Biochemist: What surface does this nanobody cover?

Structural biologist: A mostly helical patch, with an adjoining loop, on a MerR family transcriptional regulator from the Terrabacteria group. All structures and outcomes here are computed predictions, untested at the bench.

Biochemist: These are the sequences, numbered sequentially rather than by an antibody scheme.

Target: MRIGELSERTGASVRALRYYEEQGLLRPSRTPSGQRVYTADAVARVGLLRRLYAAGLSSQVIARVMPCVDTPSTSVTGRTLEVMHGEHDRLSEQIEQLLATRDQLTLLIEAASTHHAAELAASAA

Starting nanobody: QVQLQESGGGLVQAGGSLRLSCAASGNTYDIYAMGWYRQAPGKEREFVAAINYRGSTGYADSVKGRFTISRDNAKNTVYLQMNSLKPEDTAVYYCASILTGYWGQGTQVTVSS

In silico complex, binder last:
Amino acid sequence: MRIGELSERTGASVRALRYYEEQGLLRPSRTPSGQRVYTADAVARVGLLRRLYAAGLSSQVIARVMPCVDTPSTSVTGRTLEVMHGEHDRLSEQIEQLLATRDQLTLLIEAASTHHAAELAASAA
Amino acid sequence: QVQLQESGGGLVQAGGSLRLSCAASGNTYDIYAMGWYRQAPGKEREFVAAINYRGSTGYADSVKGRFTISRDNAKNTVYLQMNSLKPEDTAVYYCASILTGYWGQGTQVTVSS
Repeated sequence: MRIGELSERTGASVRALRYYEEQGLLRPSRTPSGQRVYTADAVARVGLLRRLYAAGLSSQVIARVMPCVDTPSTSVTGRTLEVMHGEHDRLSEQIEQLLATRDQLTLLIEAASTHHAAELAASAA
Repeated sequence: QVQLQESGGGLVQAGGSLRLSCAASGNTYDIYAMGWYRQAPGKEREFVAAINYRGSTGYADSVKGRFTISRDNAKNTVYLQMNSLKPEDTAVYYCASILTGYWGQGTQVTVSS
């Protein structure tokens, strides 16, 4: 199939499909005229890539996990789990930092609200 | 999302054979790579075999030469042919989508001496 049909079947834009190729995550064949041609497995592969990006993984991390689906083995799966656990830990740390930042803003809002209420009371007098 | 349904489990004598099936329905991108896992009572779930959409396979050392994983992409079905079964193969066998984390409910395989 051509890139347009792959785009329709997967819901990925043509631009996204070209980006996956640039990142080494999707590899089309070429016709003698140089046109991209995809086999049926590309539909499933693009769907998987979209799922991994939706989970917040970068292209670099995705490239480190894809070997477990390209060349399945016990050792490759174990390394993939270590990579994914590391990314989960990194995201958990980011969430904790964002929660602390939100808590700081809450304190500023409370202080500003107290000052505003005092200003309104003085002007109503 | 994908739903996974295992079948083919049962009771078999040592040295016997069973064929497990895993039928997938729903989103086909979640079944690019599929695997069989098993869990014996009191043990952690362990990898048995995997296959990707292009037919590349991998096996745990404990089952190499005895088990064969295959798939029929037209039917969205993955198979595990289990030959020369041993009592230590007794477990609940689970079908799973690799990386996307969908699991079937499991099918019991019991190998008697």

What does p.Gly58Leu/p.Tyr102Trp do to the nanobody?

Structural biologist: The modelled interaction gets much weaker. Originally, Gly58 in CDR2 grazes target Pro72, and Tyr102 in CDR3 grazes target Arg51. The mutant has no reliable pose, so either larger side chain could be responsible.

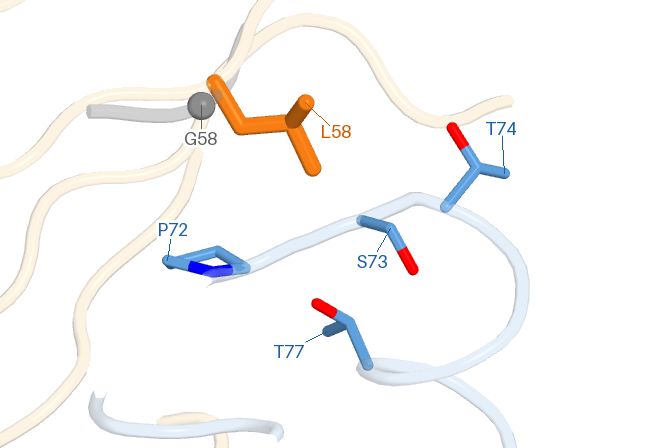
Position 58 in p.Gly58Leu near target Pro72, Ser73, Thr74 and Thr77, with the old residue gray, the new orange and the target blue. These views use one predicted model apiece and draw its polar contacts as dashes; a bond that most other predictions lack is treated as absent in the text.

Biochemist: And p.Thr57Gly/p.Tyr102Phe?

Structural biologist: The modelled interaction is essentially unchanged. Gly57 and Phe102 still only brush target Pro72 and Arg51, respectively, so the lost hydroxyls seem dispensable.

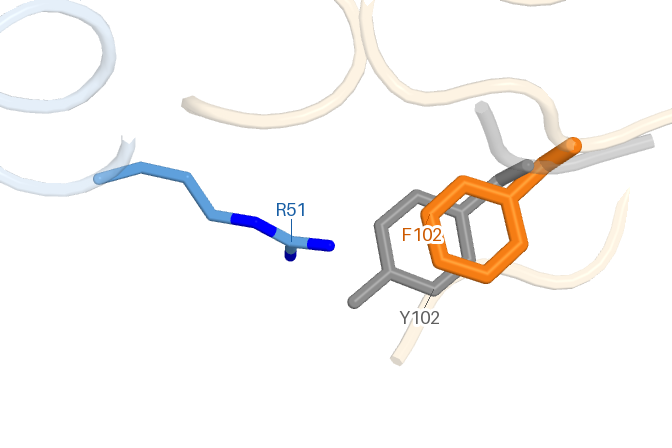
The p.Tyr102Phe mutation beside target Arg51.

Biochemist: What about p.Tyr32Glu/p.Tyr53Asp?

Structural biologist: This greatly weakens the modelled interaction. Tyr32 in CDR1 lies against target Ala44, Arg45, Leu48 and Val69, and Tyr53 in CDR2 against Asp41 and Ala44. No dependable pose remains, perhaps because carboxylates suit neither the nonpolar surface nor the acidic Asp41.

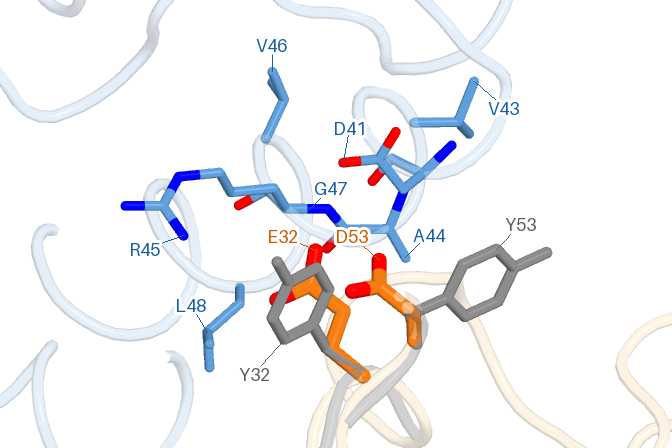
The p.Tyr32Glu/p.Tyr53Asp mutant laid onto the earlier pose, near target Asp41, Ala44, Arg45 and Leu48.

Biochemist: How does p.Asp30Phe fare?

Structural biologist: The modelled interaction gets stronger, and this mutant becomes the parent for what follows. CDR1 trades a salt bridge with target Arg51 for a ring resting on Gly47 and Arg51. Glycine, lacking a side chain, plausibly leaves room for it. In CDR3, Leu99 also gains contact with target Leu52, and Thr100 with Arg51.

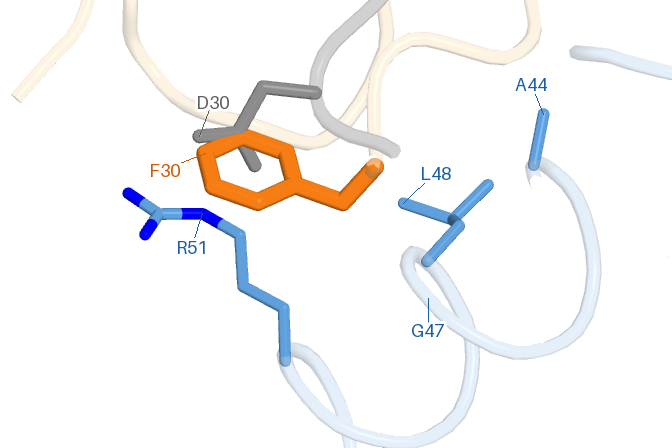
The p.Asp30Phe mutation among target Ala44, Gly47, Leu48 and Arg51.

Biochemist: What happens with p.Tyr32Asp?

Structural biologist: The modelled interaction becomes far weaker. The parent's ring spans target Asp41, Ala44, Arg45, Leu48 and Val69, while the mutant finds no convincing pose. A short, charged side chain probably cannot cover that surface.

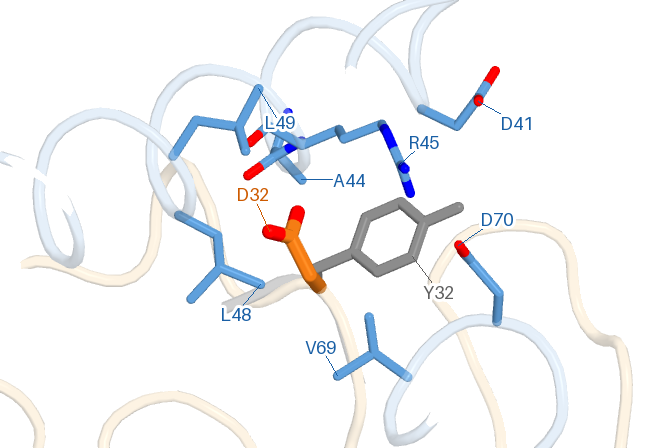
The p.Tyr32Asp mutant laid onto the parent's pose, near target Asp41, Ala44, Arg45, Leu48 and Val69.

Biochemist: And p.Arg54Tyr/p.Leu99Met?

Structural biologist: Here the modelled interaction is much weaker. Tyr54 replaces a salt bridge to target Asp41 with a hydrogen bond. Met99 keeps target Leu52, Val65 and Cys68, but exchanges Val69 for Thr80 and Met84. Branched leucine may fit this hydrophobic patch better, though the two effects cannot be separated.

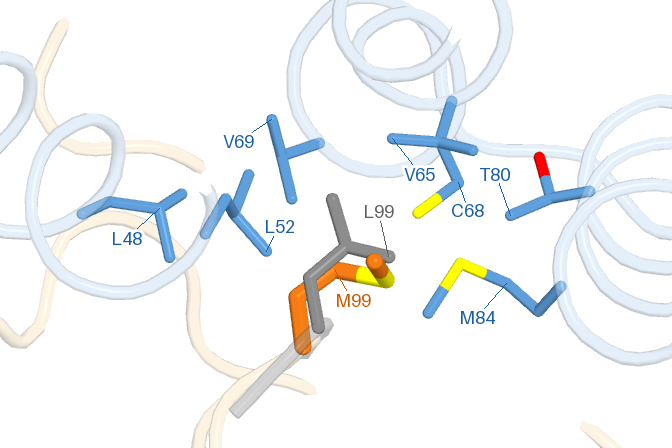
The p.Leu99Met mutation among target Leu52, Val65, Cys68, Val69, Thr80 and Met84.

Biochemist: What about p.Tyr53Val/p.Thr100Ile?

Structural biologist: The modelled interaction holds about level. Val53 keeps target Asp41 and Ala44 but loses Ala40. Ile100 adds target Leu48 and still touches Arg51, without the former backbone hydrogen bond. Gains and losses may cancel.

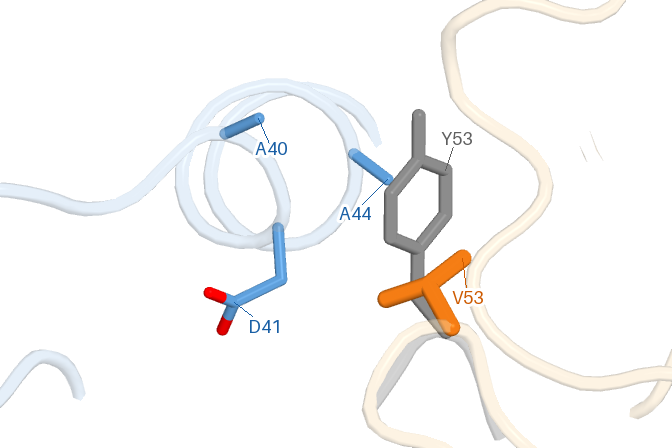
The p.Tyr53Val mutation beside target Ala40, Asp41 and Ala44.

Biochemist: How about p.Tyr29Ser/p.Ser56Asn?

Structural biologist: The pair strengthens the modelled interaction and joins Phe30 in the new parent. Tyr29 rests on target Gly47, whereas Ser29 merely skims that area. Asn56 brushes target Asp70 and now Pro72, while Leu99 loses target Cys68. These contacts don't explain the gain.

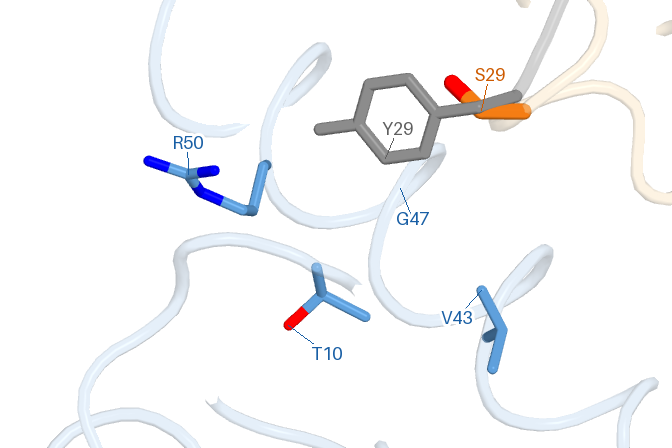
The p.Tyr29Ser mutation near target Thr10, Val43, Gly47 and Arg50.

Biochemist: What does p.Asn52Pro/p.Tyr53Leu do?

Structural biologist: It leaves the modelled interaction far weaker. Asn52 hydrogen-bonds to the target backbone at Val69 and Asp70; proline cannot donate such bonds and simply meets Pro72. Leu53 retains only target Asp41. Tyr32 gains hydrogen bonds to target Arg45 and Asp70, apparently without compensating.

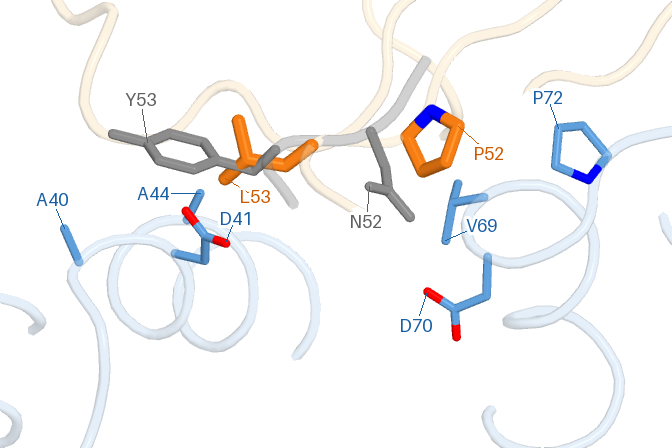
The p.Asn52Pro/p.Tyr53Leu mutations near target Asp41, Ala44, Val69, Asp70 and Pro72.

Biochemist: And p.Gly58Arg/p.Tyr102Asn?

Structural biologist: The modelled interaction weakens sharply. Light contacts with target Pro72, Ser73 and Arg51 give way to an uncertain pose. Position 58 may lack room for a large side chain, but both mutants enlarging it also change Tyr102.

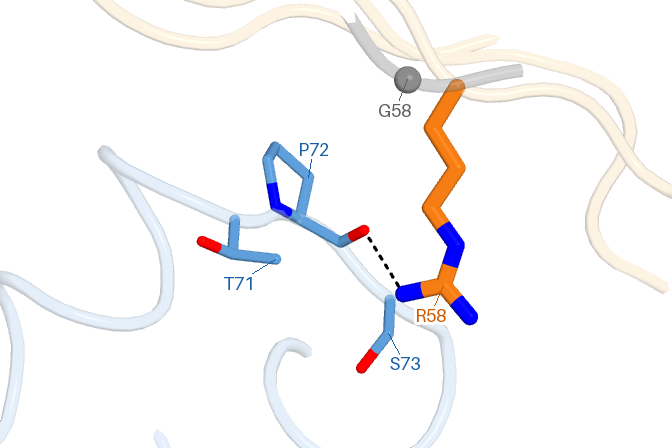
The p.Gly58Arg mutation beside target Thr71, Pro72 and Ser73.

Biochemist: What about p.Phe30Asn/p.Asn52Arg?

Structural biologist: A much weaker modelled interaction results, with no trustworthy pose. The mutant removes both the ring on target Gly47 and Arg51 and the amide bonding to the backbone of Val69 and Asp70. Either loss could matter.

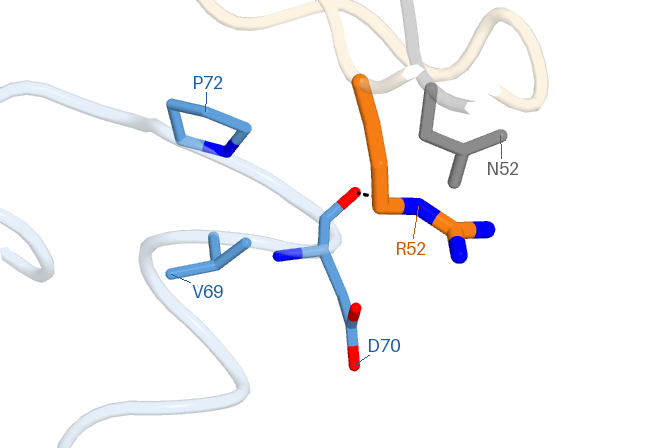
The p.Asn52Arg mutation near target Val69, Asp70 and Pro72.

Biochemist: How does p.Ile98Gly fare?

Structural biologist: The modelled interaction gets far weaker. Ile98 in CDR3 sits against target Val69, and the mutant has no well-defined placement. Glycine removes that hydrophobic contact and may also loosen the loop carrying Leu99.

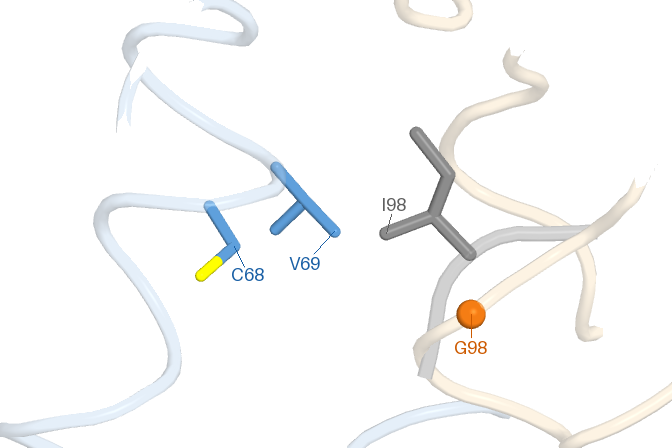
The p.Ile98Gly mutant laid onto the parent's pose, beside target Cys68 and Val69.

Biochemist: And p.Ala33Phe?

Structural biologist: It weakens the modelled interaction. Alanine, in CDR1, touches target Val69, and the ring additionally reaches Pro72 and Val76. However, Ile98 loses target Val69, Phe30 loses Gly47, and framework Phe47 loses Ser73, suggesting that the bulk displaces other side chains.

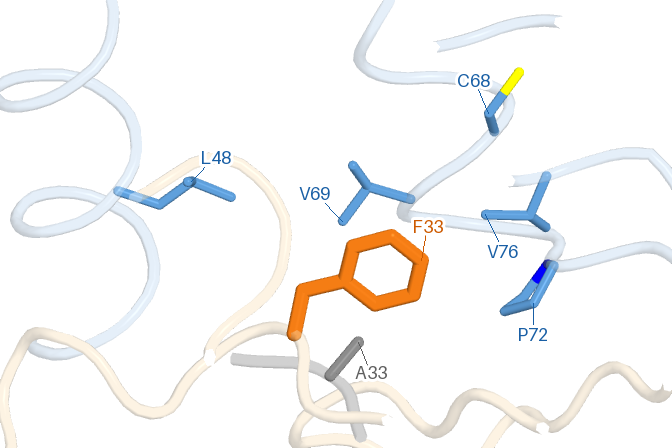
The p.Ala33Phe mutation among target Leu48, Cys68, Val69, Pro72 and Val76.

Biochemist: What happens with p.Tyr53Arg/p.Arg54Gly?

Structural biologist: There is little change in the modelled interaction. Arg53 keeps target Asp41 and Ala44, while position 54 largely lets go of Asp41. Moving the positive charge along may compensate, as may Leu99's added contacts with target Leu48 and Cys68.

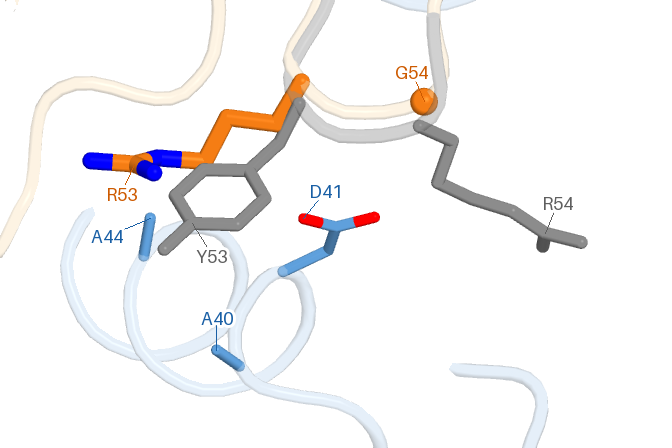
The p.Tyr53Arg/p.Arg54Gly mutations near target Ala40, Asp41 and Ala44.

Biochemist: How about p.Thr100Tyr?

Structural biologist: The modelled interaction gets weaker. Tyr100 keeps the backbone hydrogen bond to target Arg51 and adds packing and a hydrogen bond at Leu48. But Phe30 shifts off target Arg51, and Leu99 loses Val65, so the large ring probably crowds its neighbours.

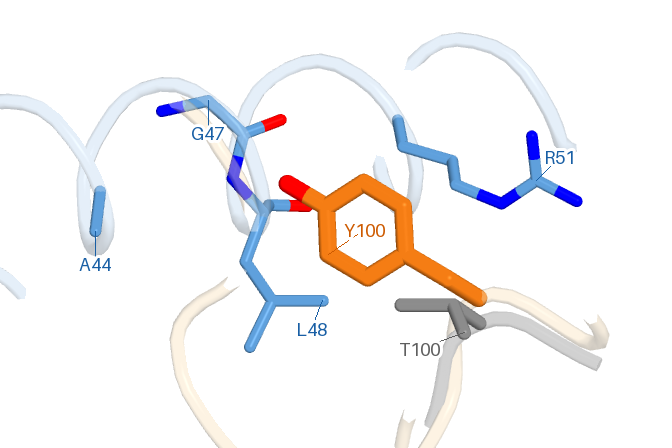
The p.Thr100Tyr mutation among target Ala44, Gly47, Leu48 and Arg51.

Biochemist: And p.Tyr53Arg/p.Thr57Asn?

Structural biologist: The modelled interaction gets stronger, making this the parent. Arg53 gives up target Ala40 but keeps Asp41 and Ala44, and Asn57 still only grazes Pro72. Phe47 gains target Pro72, Ile98 gains Cys68 and Leu99 gains Leu48, although Asn52 loses its bond to Asp70. Having both Arg53 and Arg54 by an acidic residue may help, but neither mutation is isolated.

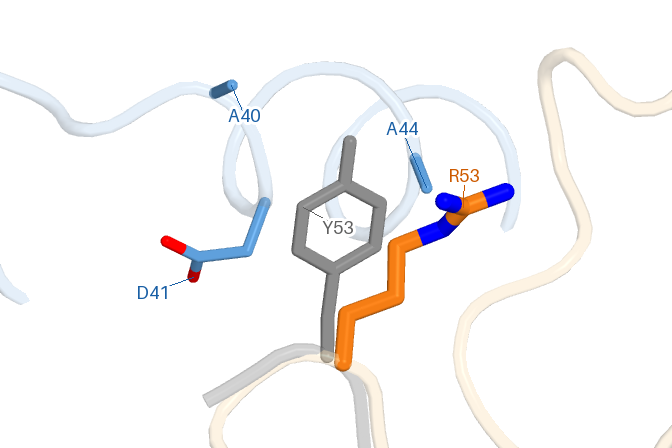
The p.Tyr53Arg mutation beside target Ala40, Asp41 and Ala44.

Biochemist: Which design is best overall?

Structural biologist: That one, carrying p.Tyr29Ser/p.Asp30Phe/p.Ser56Asn together with p.Tyr53Arg/p.Thr57Asn. Its modelled interaction is far stronger than the starting nanobody's, with a confidently predicted interface.

Final nanobody: QVQLQESGGGLVQAGGSLRLSCAASGNTSFIYAMGWYRQAPGKEREFVAAINRRGNNGYADSVKGRFTISRDNAKNTVYLQMNSLKPEDTAVYYCASILTGYWGQGTQVTVSS

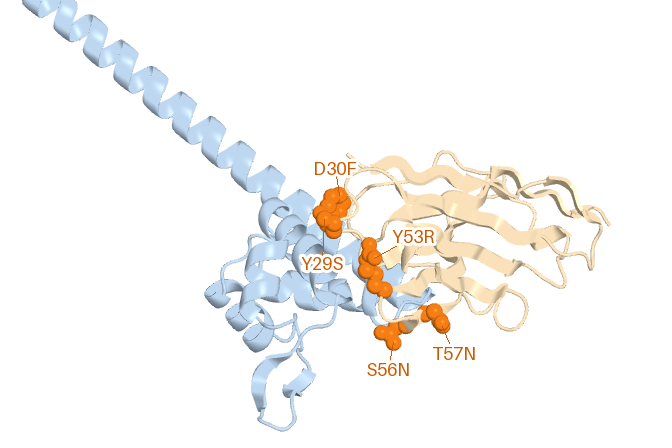
The final complex, with the target pale blue, the nanobody pale orange and side chains differing from the start as orange spheres.

Biochemist: So what does this target want from a binder?

Structural biologist: The predictions favor hydrophobic coverage around target Val69, supplied by Tyr32, a small Ala33, Ile98 and Leu99, which also reaches target Leu48, Leu52 and Val65. They favor an aromatic Phe30 over target Gly47 and Arg51, and Phe47 along target Pro72 to Thr77. The polar contacts come from Asn52 bonding to the backbone of target Val69, Thr100's backbone bonding to Arg51, and Arg54 pairing with Asp41, with Arg53 alongside.

They disfavor an acid at binder position 32, glycine at 98 and large rings at 33 or 100. Replacing Asn52 or Leu99, or enlarging Gly58, also looks risky, though that evidence comes only from double mutants.